Designing a minibinder for a halobacterial HEPN protein

A histidine, with a tyrosine to either side along its helix, marks the site on this target, a HEPN domain-containing protein from Halobacteria. An 83-residue minibinder faces it with helices 1 and 3. All structures and binding effects here come from computation, not experiment.

Target: MINRLYYPAFHSVQAALYDRGFEPTSHGGVLSLFGSEIISVGDAPRRDGRFFSKLSELRQQADYGYNELEEDIDALHSRTQELVADMETLCTVSE

Starting binder: NEEDEDERYEEIDEMLQSIYSSIIKVAKSDPSPEEVEKFFPDLQKDLKKIAKFIVDELMIAGFRIMKKYFIKQVKKIKKRAKQ

Backbone model:
Amino acid sequence: MINRLYYPAFHSVQAALYDRGFEPTSHGGVLSLFGSEIISVGDAPRRDGRFFSKLSELRQQADYGYNELEEDIDALHSRTQELVADMETLCTVSE
Amino acid sequence: NEEDEDERYEEIDEMLQSIYSSIIKVAKSDPSPEEVEKFFPDLQKDLKKIAKFIVDELMIAGFRIMKKYFIKQVKKIKKRAKQ
Repeated sequence: MINRLYYPAFHSVQAALYDRGFEPTSHGGVLSLFGSEIISVGDAPRRDGRFFSKLSELRQQADYGYNELEEDIDALHSRTQELVADMETLCTVSE
Repeated sequence: NEEDEDERYEEIDEMLQSIYSSIIKVAKSDPSPEEVEKFFPDLQKDLKKIAKFIVDELMIAGFRIMKKYFIKQVKKIKKRAKQ
């Protein structure tokens, strides 16, 4: 369930970082660089940074075998679509 | 079931990371034009394989962004190798 949202977000963020010359090799590295190199410089709204951090946390919680989400899955899906679209915009502009 | 779906997403991620690693390795090797020409068909074959596994619109969108990056980097490597 959560991986359907996390991996599209992760790959989109990862691609945006690659396009900027970064070479993150871990999930934690991607999360950290997203915050410092995209969010903090203002290239994407801060809510994208908070949301990707939330997705990363939800993915880790699923590793403990707890699959009930307190969150509305349709809302999570919509926020994921927004994040992915924001990253695609960043990559297109940097051409 | 949910476990099978998780394996699919993880497998797709592993394939994408493998492609990324291969591109970085080739870029750092200072390849000849012939080496780049051999690499490009292999890249396209791998991308086609991944595309066949993806049936989710969100994964398609993320894959599209990564695919653009991979192709752009190989084109840059090819251009540099000709100089």

Each mutant is built from and compared with the reference, the best design so far. Edits are always in the binder.

1. Does Y9→A do anything to binding at all? Prediction: yes, it strengthens it. The helix 1 tyrosine lies against target N3, R4 and Y7. Alanine keeps only N3, while binder E5 reaches target R4 and binder E10 hydrogen-bonds to target N3. Removing the ring may let its neighbors settle closer. This mutant becomes the reference.

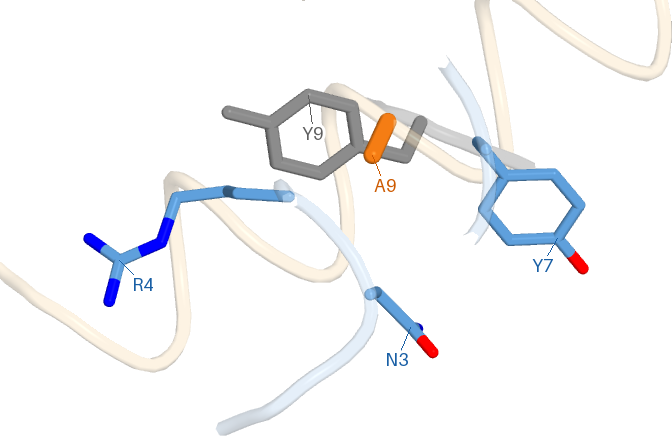
Y9→A beside target N3, R4 and Y7, with the old side chain gray, the new one orange and target residues blue. Here and below, any dashes link polar atoms that lie close in one sampled model; the text follows the consensus of the predictions, so the two can differ.

2. Would you keep or drop the mutant with L16→F, I24→M and L58→N? Prediction: drop it; binding suffers. In helix 1, position 16 still touches target H11 and position 24 still grazes target E23. In helix 3, L58 nestles among target P8, H77, T80 and Q81; asparagine keeps P8 and hydrogen-bonds to H77 but leaves the others. Poorer nonpolar packing may contribute, though no edit is tested alone.

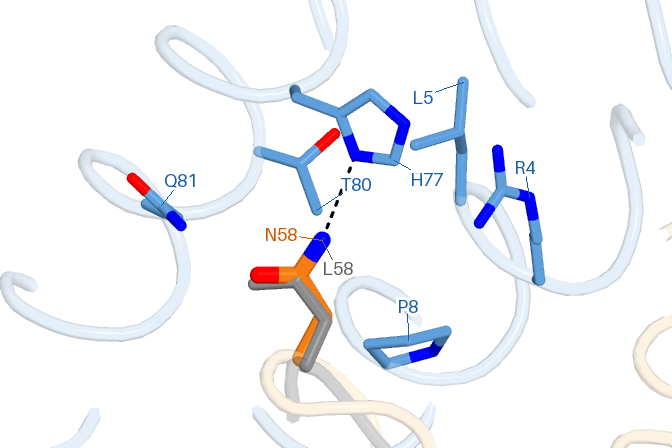
L58→N near target P8, H77, T80 and Q81.

3. Would you expect M59→K, I65→F and K68→E to help this binder engage the target? Prediction: no, they should greatly hinder engagement. In the reference, helix 3 sets M59 against target Y7 and P8, and I65 against target S12, A15, E88 and C91, while K68 pairs with target E95. The mutant has no reliable modelled placement, so its contacts are unknown. A buried charge, an oversized ring or a reversed charge could each be responsible.

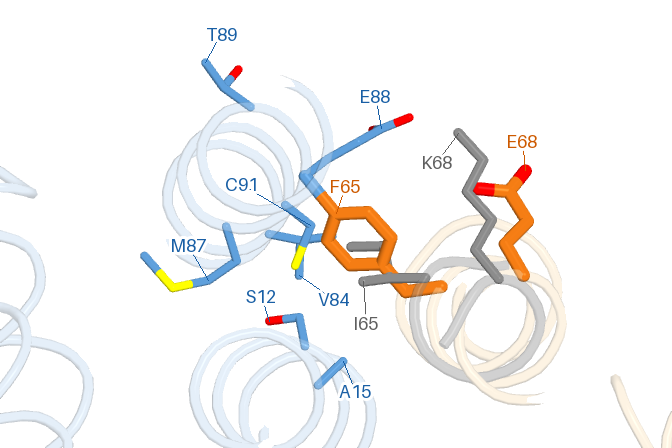
I65→F and K68→E with target S12, A15, E88 and C91.

4. Should D13→S be avoided? Prediction: yes, binding drops steeply. Like aspartate, serine in this helix 1 position touches target Y7 and hydrogen-bonds to target H11, although binder E10 loses its bond to target N3. These contacts hardly explain so large a loss. The charged carboxylate may be a stronger partner for the histidine than a hydroxyl.

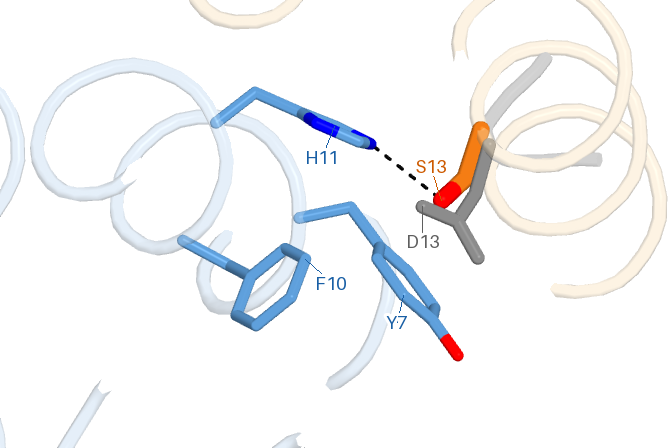
D13→S beside target Y7, F10 and H11.

5. Does A61→S impair binding to the target? Prediction: no; binding is left intact. Either residue merely brushes target V84 from helix 3, so the added hydroxyl probably has little to disturb. The reference stands.

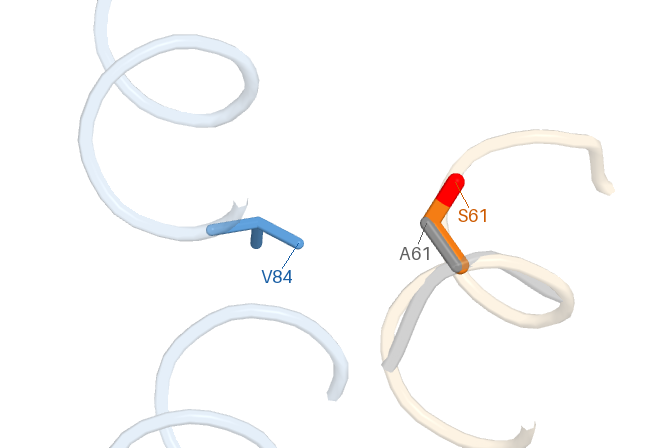
A61→S near target V84.

6. Do E10→K, I23→L and R64→H do anything to binding? Prediction: yes, they strengthen it. E10 hydrogen-bonds to target N3 but sits near the like-charged target D63. Lysine gives up that bond, stays on target Y7 and removes the repulsion, a plausible but unproven source of the gain. Position 23 has no lasting contact before or after, and position 64 only skims target E88. All three edits enter the reference.

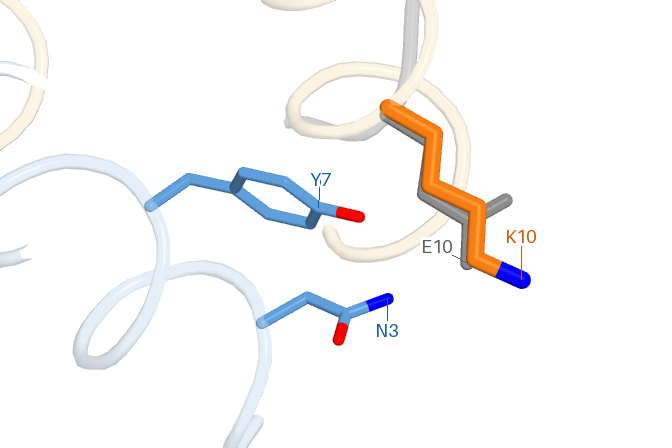
E10→K beside target N3 and Y7.

7. Would you keep or drop the mutant with L58→M and M59→E? Prediction: drop it; binding suffers. Methionine at 58 retains leucine's partners and adds target L5. Glutamate at 59, however, loses methionine's packing on target Y7 and P8, only grazing R4 and P8. A charge probably suits that ring-lined patch poorly, though either edit could matter.

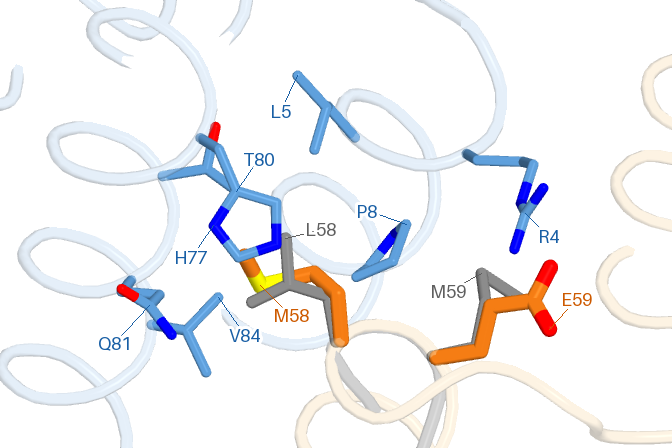
L58→M and M59→E near target R4, L5, P8 and H77.

8. Would you expect E2→M, A9→F and K10→R to help engagement? Prediction: no, they should hinder it severely. Position 2 stays on target M1. Arginine at 10 trades packing on target Y7 for a salt bridge with target D63. Phenylalanine at 9 covers target N3, R4 and Y7, as tyrosine did, and binder D6 loses its hold on target M1 and a backbone bond to N3. Crowding by the ring would fit mutant 1, but is not isolated here.

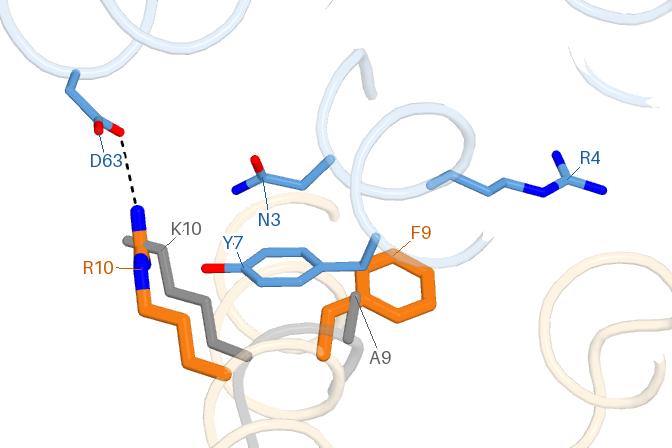
A9→F and K10→R with target N3, R4, Y7 and D63.

9. Should I24→R and Y69→V be avoided? Prediction: no, they boost binding. Where isoleucine scarcely reaches target E23, arginine forms a salt bridge with it and lies against target Y18. Valine in helix 3 keeps tyrosine's contacts with target Y18 and D19 and adds A15 and C91, suggesting a snugger fit. Binder Y20 also gains target E23 and P24. Either edit may drive the gain, and both join the reference.

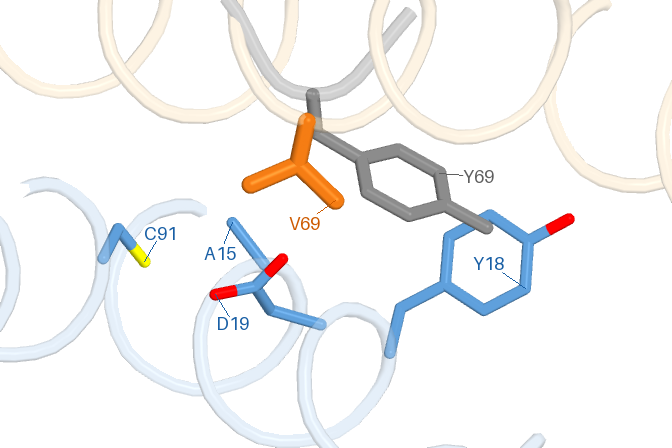
Y69→V among target A15, Y18, D19 and C91.

10. Do L58→F, V69→E and F70→L impair binding? Prediction: yes, binding is impaired. Phenylalanine at 58 loses leucine's partners and touches only target L5. Glutamate at 69 bonds to the backbone of target D19, but brings like charges together and loses target C91. Position 70 stays on target Y18. Poor fit at 58 and repulsion at 69 are both plausible causes.

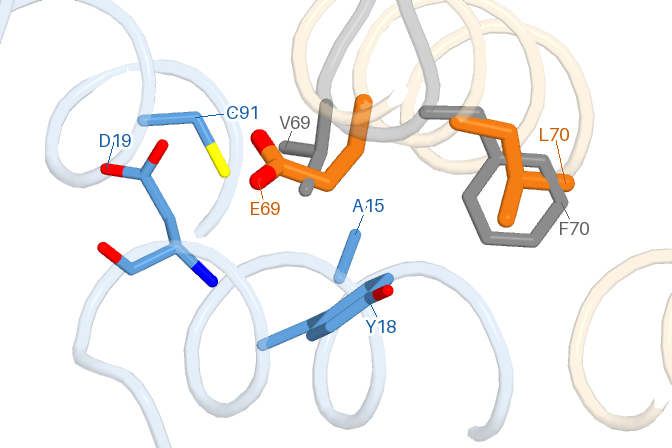
V69→E and F70→L near target A15, Y18, D19 and C91.

11. Does H64→N do anything to binding at all? Prediction: not really, it's neutral. Histidine makes only glancing contact with target E88, and asparagine has no regular partner, suggesting that this helix 3 position contributes little. The edit is not retained.

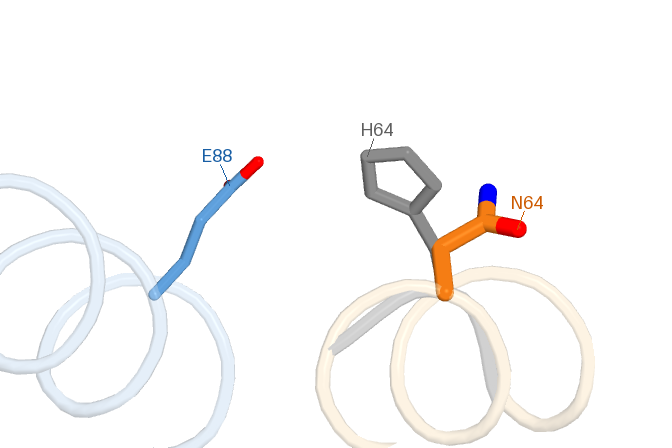
H64→N near target E88.

12. Would you keep or drop the mutant with D6→E and F70→L? Prediction: drop it; binding suffers badly. D6 hydrogen-bonds to the backbone of target M1, and the longer glutamate extends this bonding through I2, N3 and R4. Leucine at 70 stays on target Y18. Elsewhere, binder K10 leaves target Y7 and binder Q17 loses its bond to target Q14. Helix 1 may be shifting, but the contacts do not clearly explain the loss.

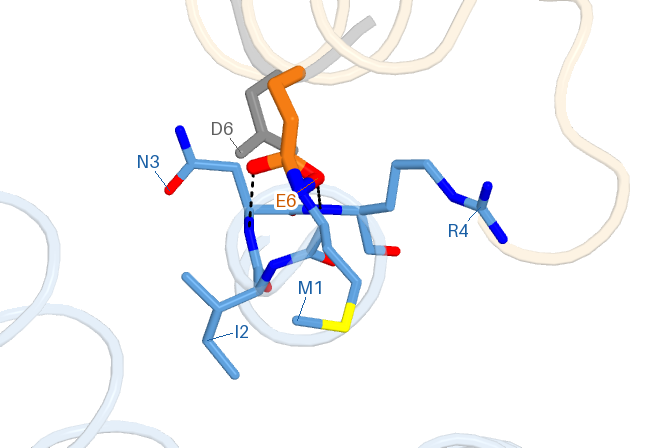
D6→E beside target M1, I2, N3 and R4.

13. Would you expect E5→R to help engagement? Prediction: no, engagement seems unaffected. Both side chains rest on target R4. Arginine brings a like charge close, but binder D6 gains a salt bridge to that same residue, perhaps compensating. The reference is unchanged.

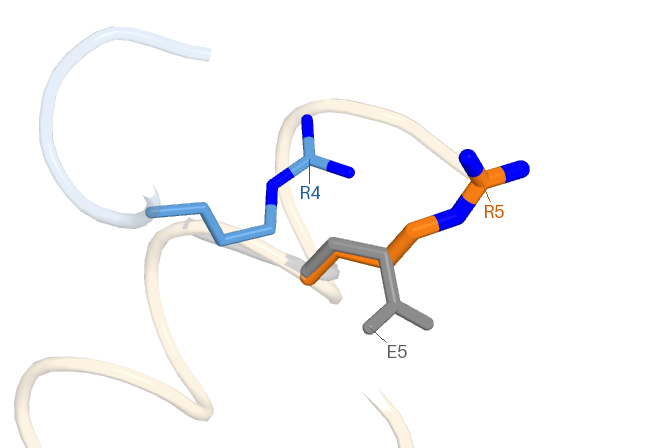
E5→R beside target R4.

14. Should D6→N, G62→A and F70→M be avoided? Prediction: yes, binding drops. Asparagine at 6 bonds to target N3 but releases M1. Alanine at 62 presses on target P8, which glycine only brushes, and methionine at 70 loses phenylalanine's contact with target Y18. Crowding at 62 or lost ring packing at 70 could contribute.

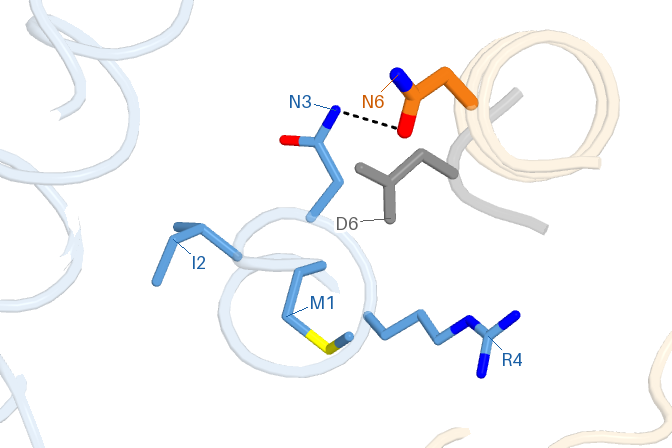
D6→N beside target M1, I2, N3 and R4.

15. Does E2→L impair binding? Prediction: no; binding is left intact. Glutamate bonds to the backbone of target M1 and pairs with target R4, whereas leucine just skims R4. These polar contacts at the tip of helix 1 may be too exposed to add much. The reference keeps E2.

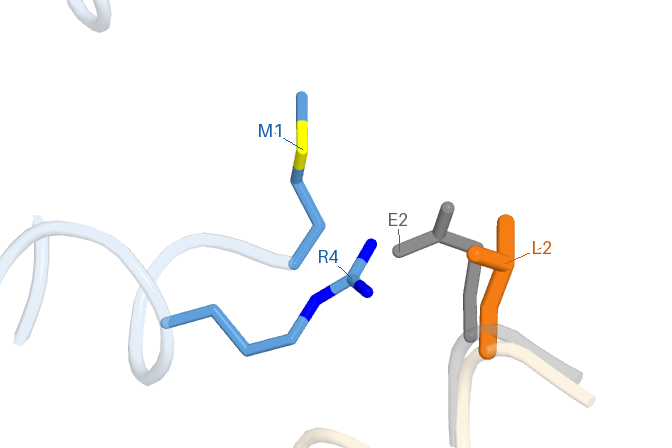
E2→L near target M1 and R4.

16. Do I12→A and L58→R do anything to binding? Prediction: not really, they're neutral. Position 12 loses a marginal contact with target H11. Arginine at 58 leaves target T80 and Q81 and nears the positive R4, yet lies along L5, P8 and H77. Its long hydrocarbon stem may partly replace leucine, and a new salt bridge from binder D6 to target R4 may help. Neither edit is adopted.

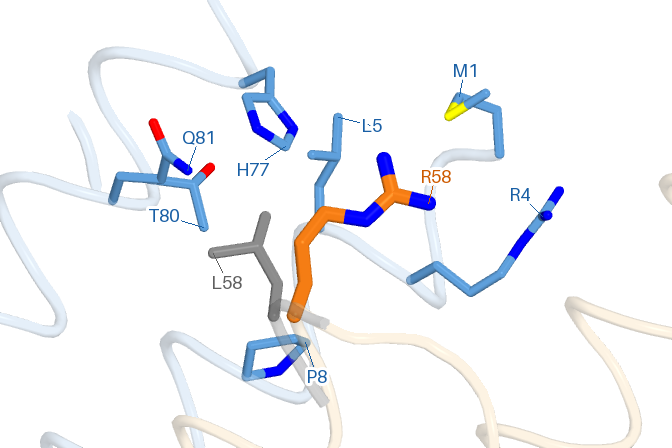
L58→R among target R4, L5, P8 and H77.

17. Would you keep or drop the mutant with D6→N and K10→E? Prediction: either way; binding doesn't shift. Asparagine here keeps the bond to target M1. K10, which in this reference pairs with target D63, gives way to a glutamate that bonds to target N3 and still touches Y7. So lysine seems inessential, at least alongside N6, which cautions against crediting it alone for mutant 6. The reference stays.

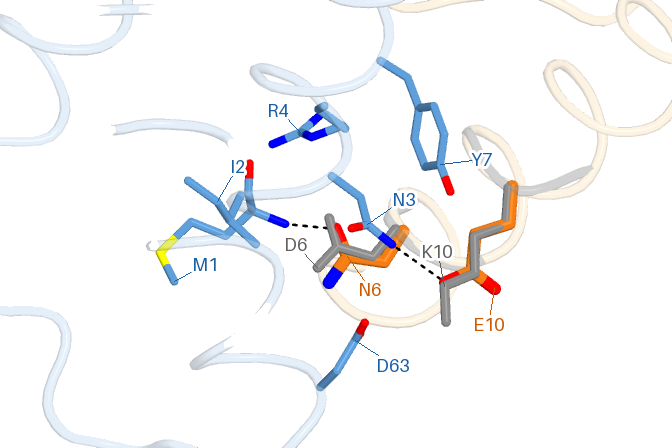
D6→N and K10→E with target M1, N3, Y7 and D63.

18. Would you expect L16→M and L23→F to help engagement? Prediction: no, they should hinder it. Position 16 remains on target H11, and position 23, which touches target Y18 in this reference, keeps that contact. Binder K10 leaves target Y7 and binder Y20 gains target H11, hinting at a shifted helix, but the cause is unclear.

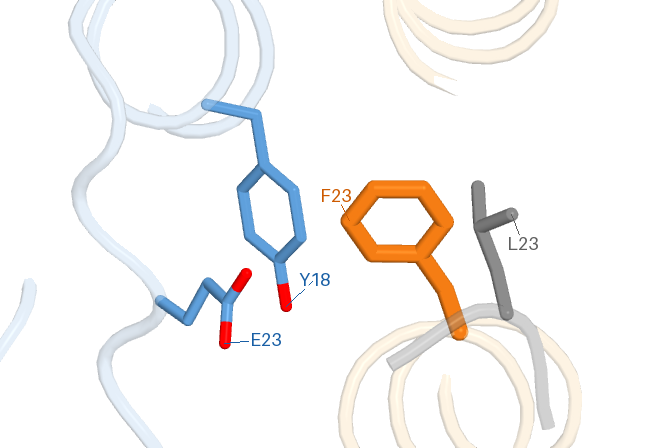
L23→F near target Y18 and E23.

The best design is mutant 9, which carries Y9→A, E10→K, I23→L, I24→R, R64→H and Y69→V. It is predicted to bind far better than the starting binder, with a confidently modelled interface.

Final binder: NEEDEDERAKEIDEMLQSIYSSLRKVAKSDPSPEEVEKFFPDLQKDLKKIAKFIVDELMIAGFHIMKKVFIKQVKKIKKRAKQ

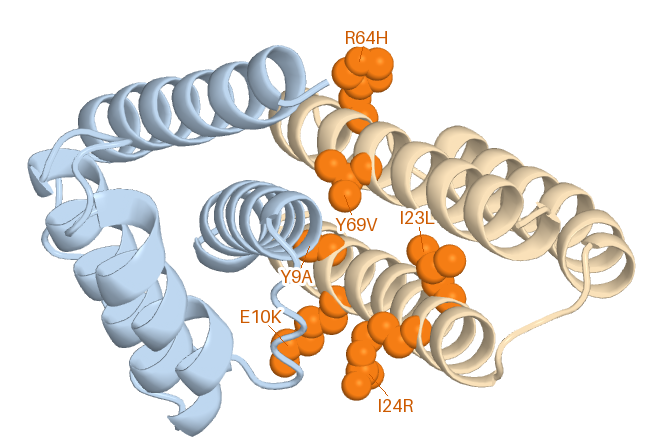
The final complex, with the target pale blue, the binder pale orange and side chains that differ from the start as orange spheres.

What does this target want? In helix 1, the predictions favor a small residue at 9 and aspartate at 13, facing target H11; these have the clearest single-edit support. They also favor designs with D6 against the target's N-terminus, L16 on target H11, and Y20 and R24 around target Y18 and E23.

In helix 3, the favored designs have nonpolar side chains: L58 and M59 around target P8, I65 by target S12 and C91, compact V69 by target A15, and F70 on target Y18. These preferences rest on combined edits. Binder positions 2, 5, 61 and 64 tolerate the single edits tried.

The predictions argue against a ring at 9 and serine at 13 and, less certainly, against charges at 59, glutamate at 6 or 69, and rings at 58 or 65. Extra contacts alone do not guarantee better predicted binding.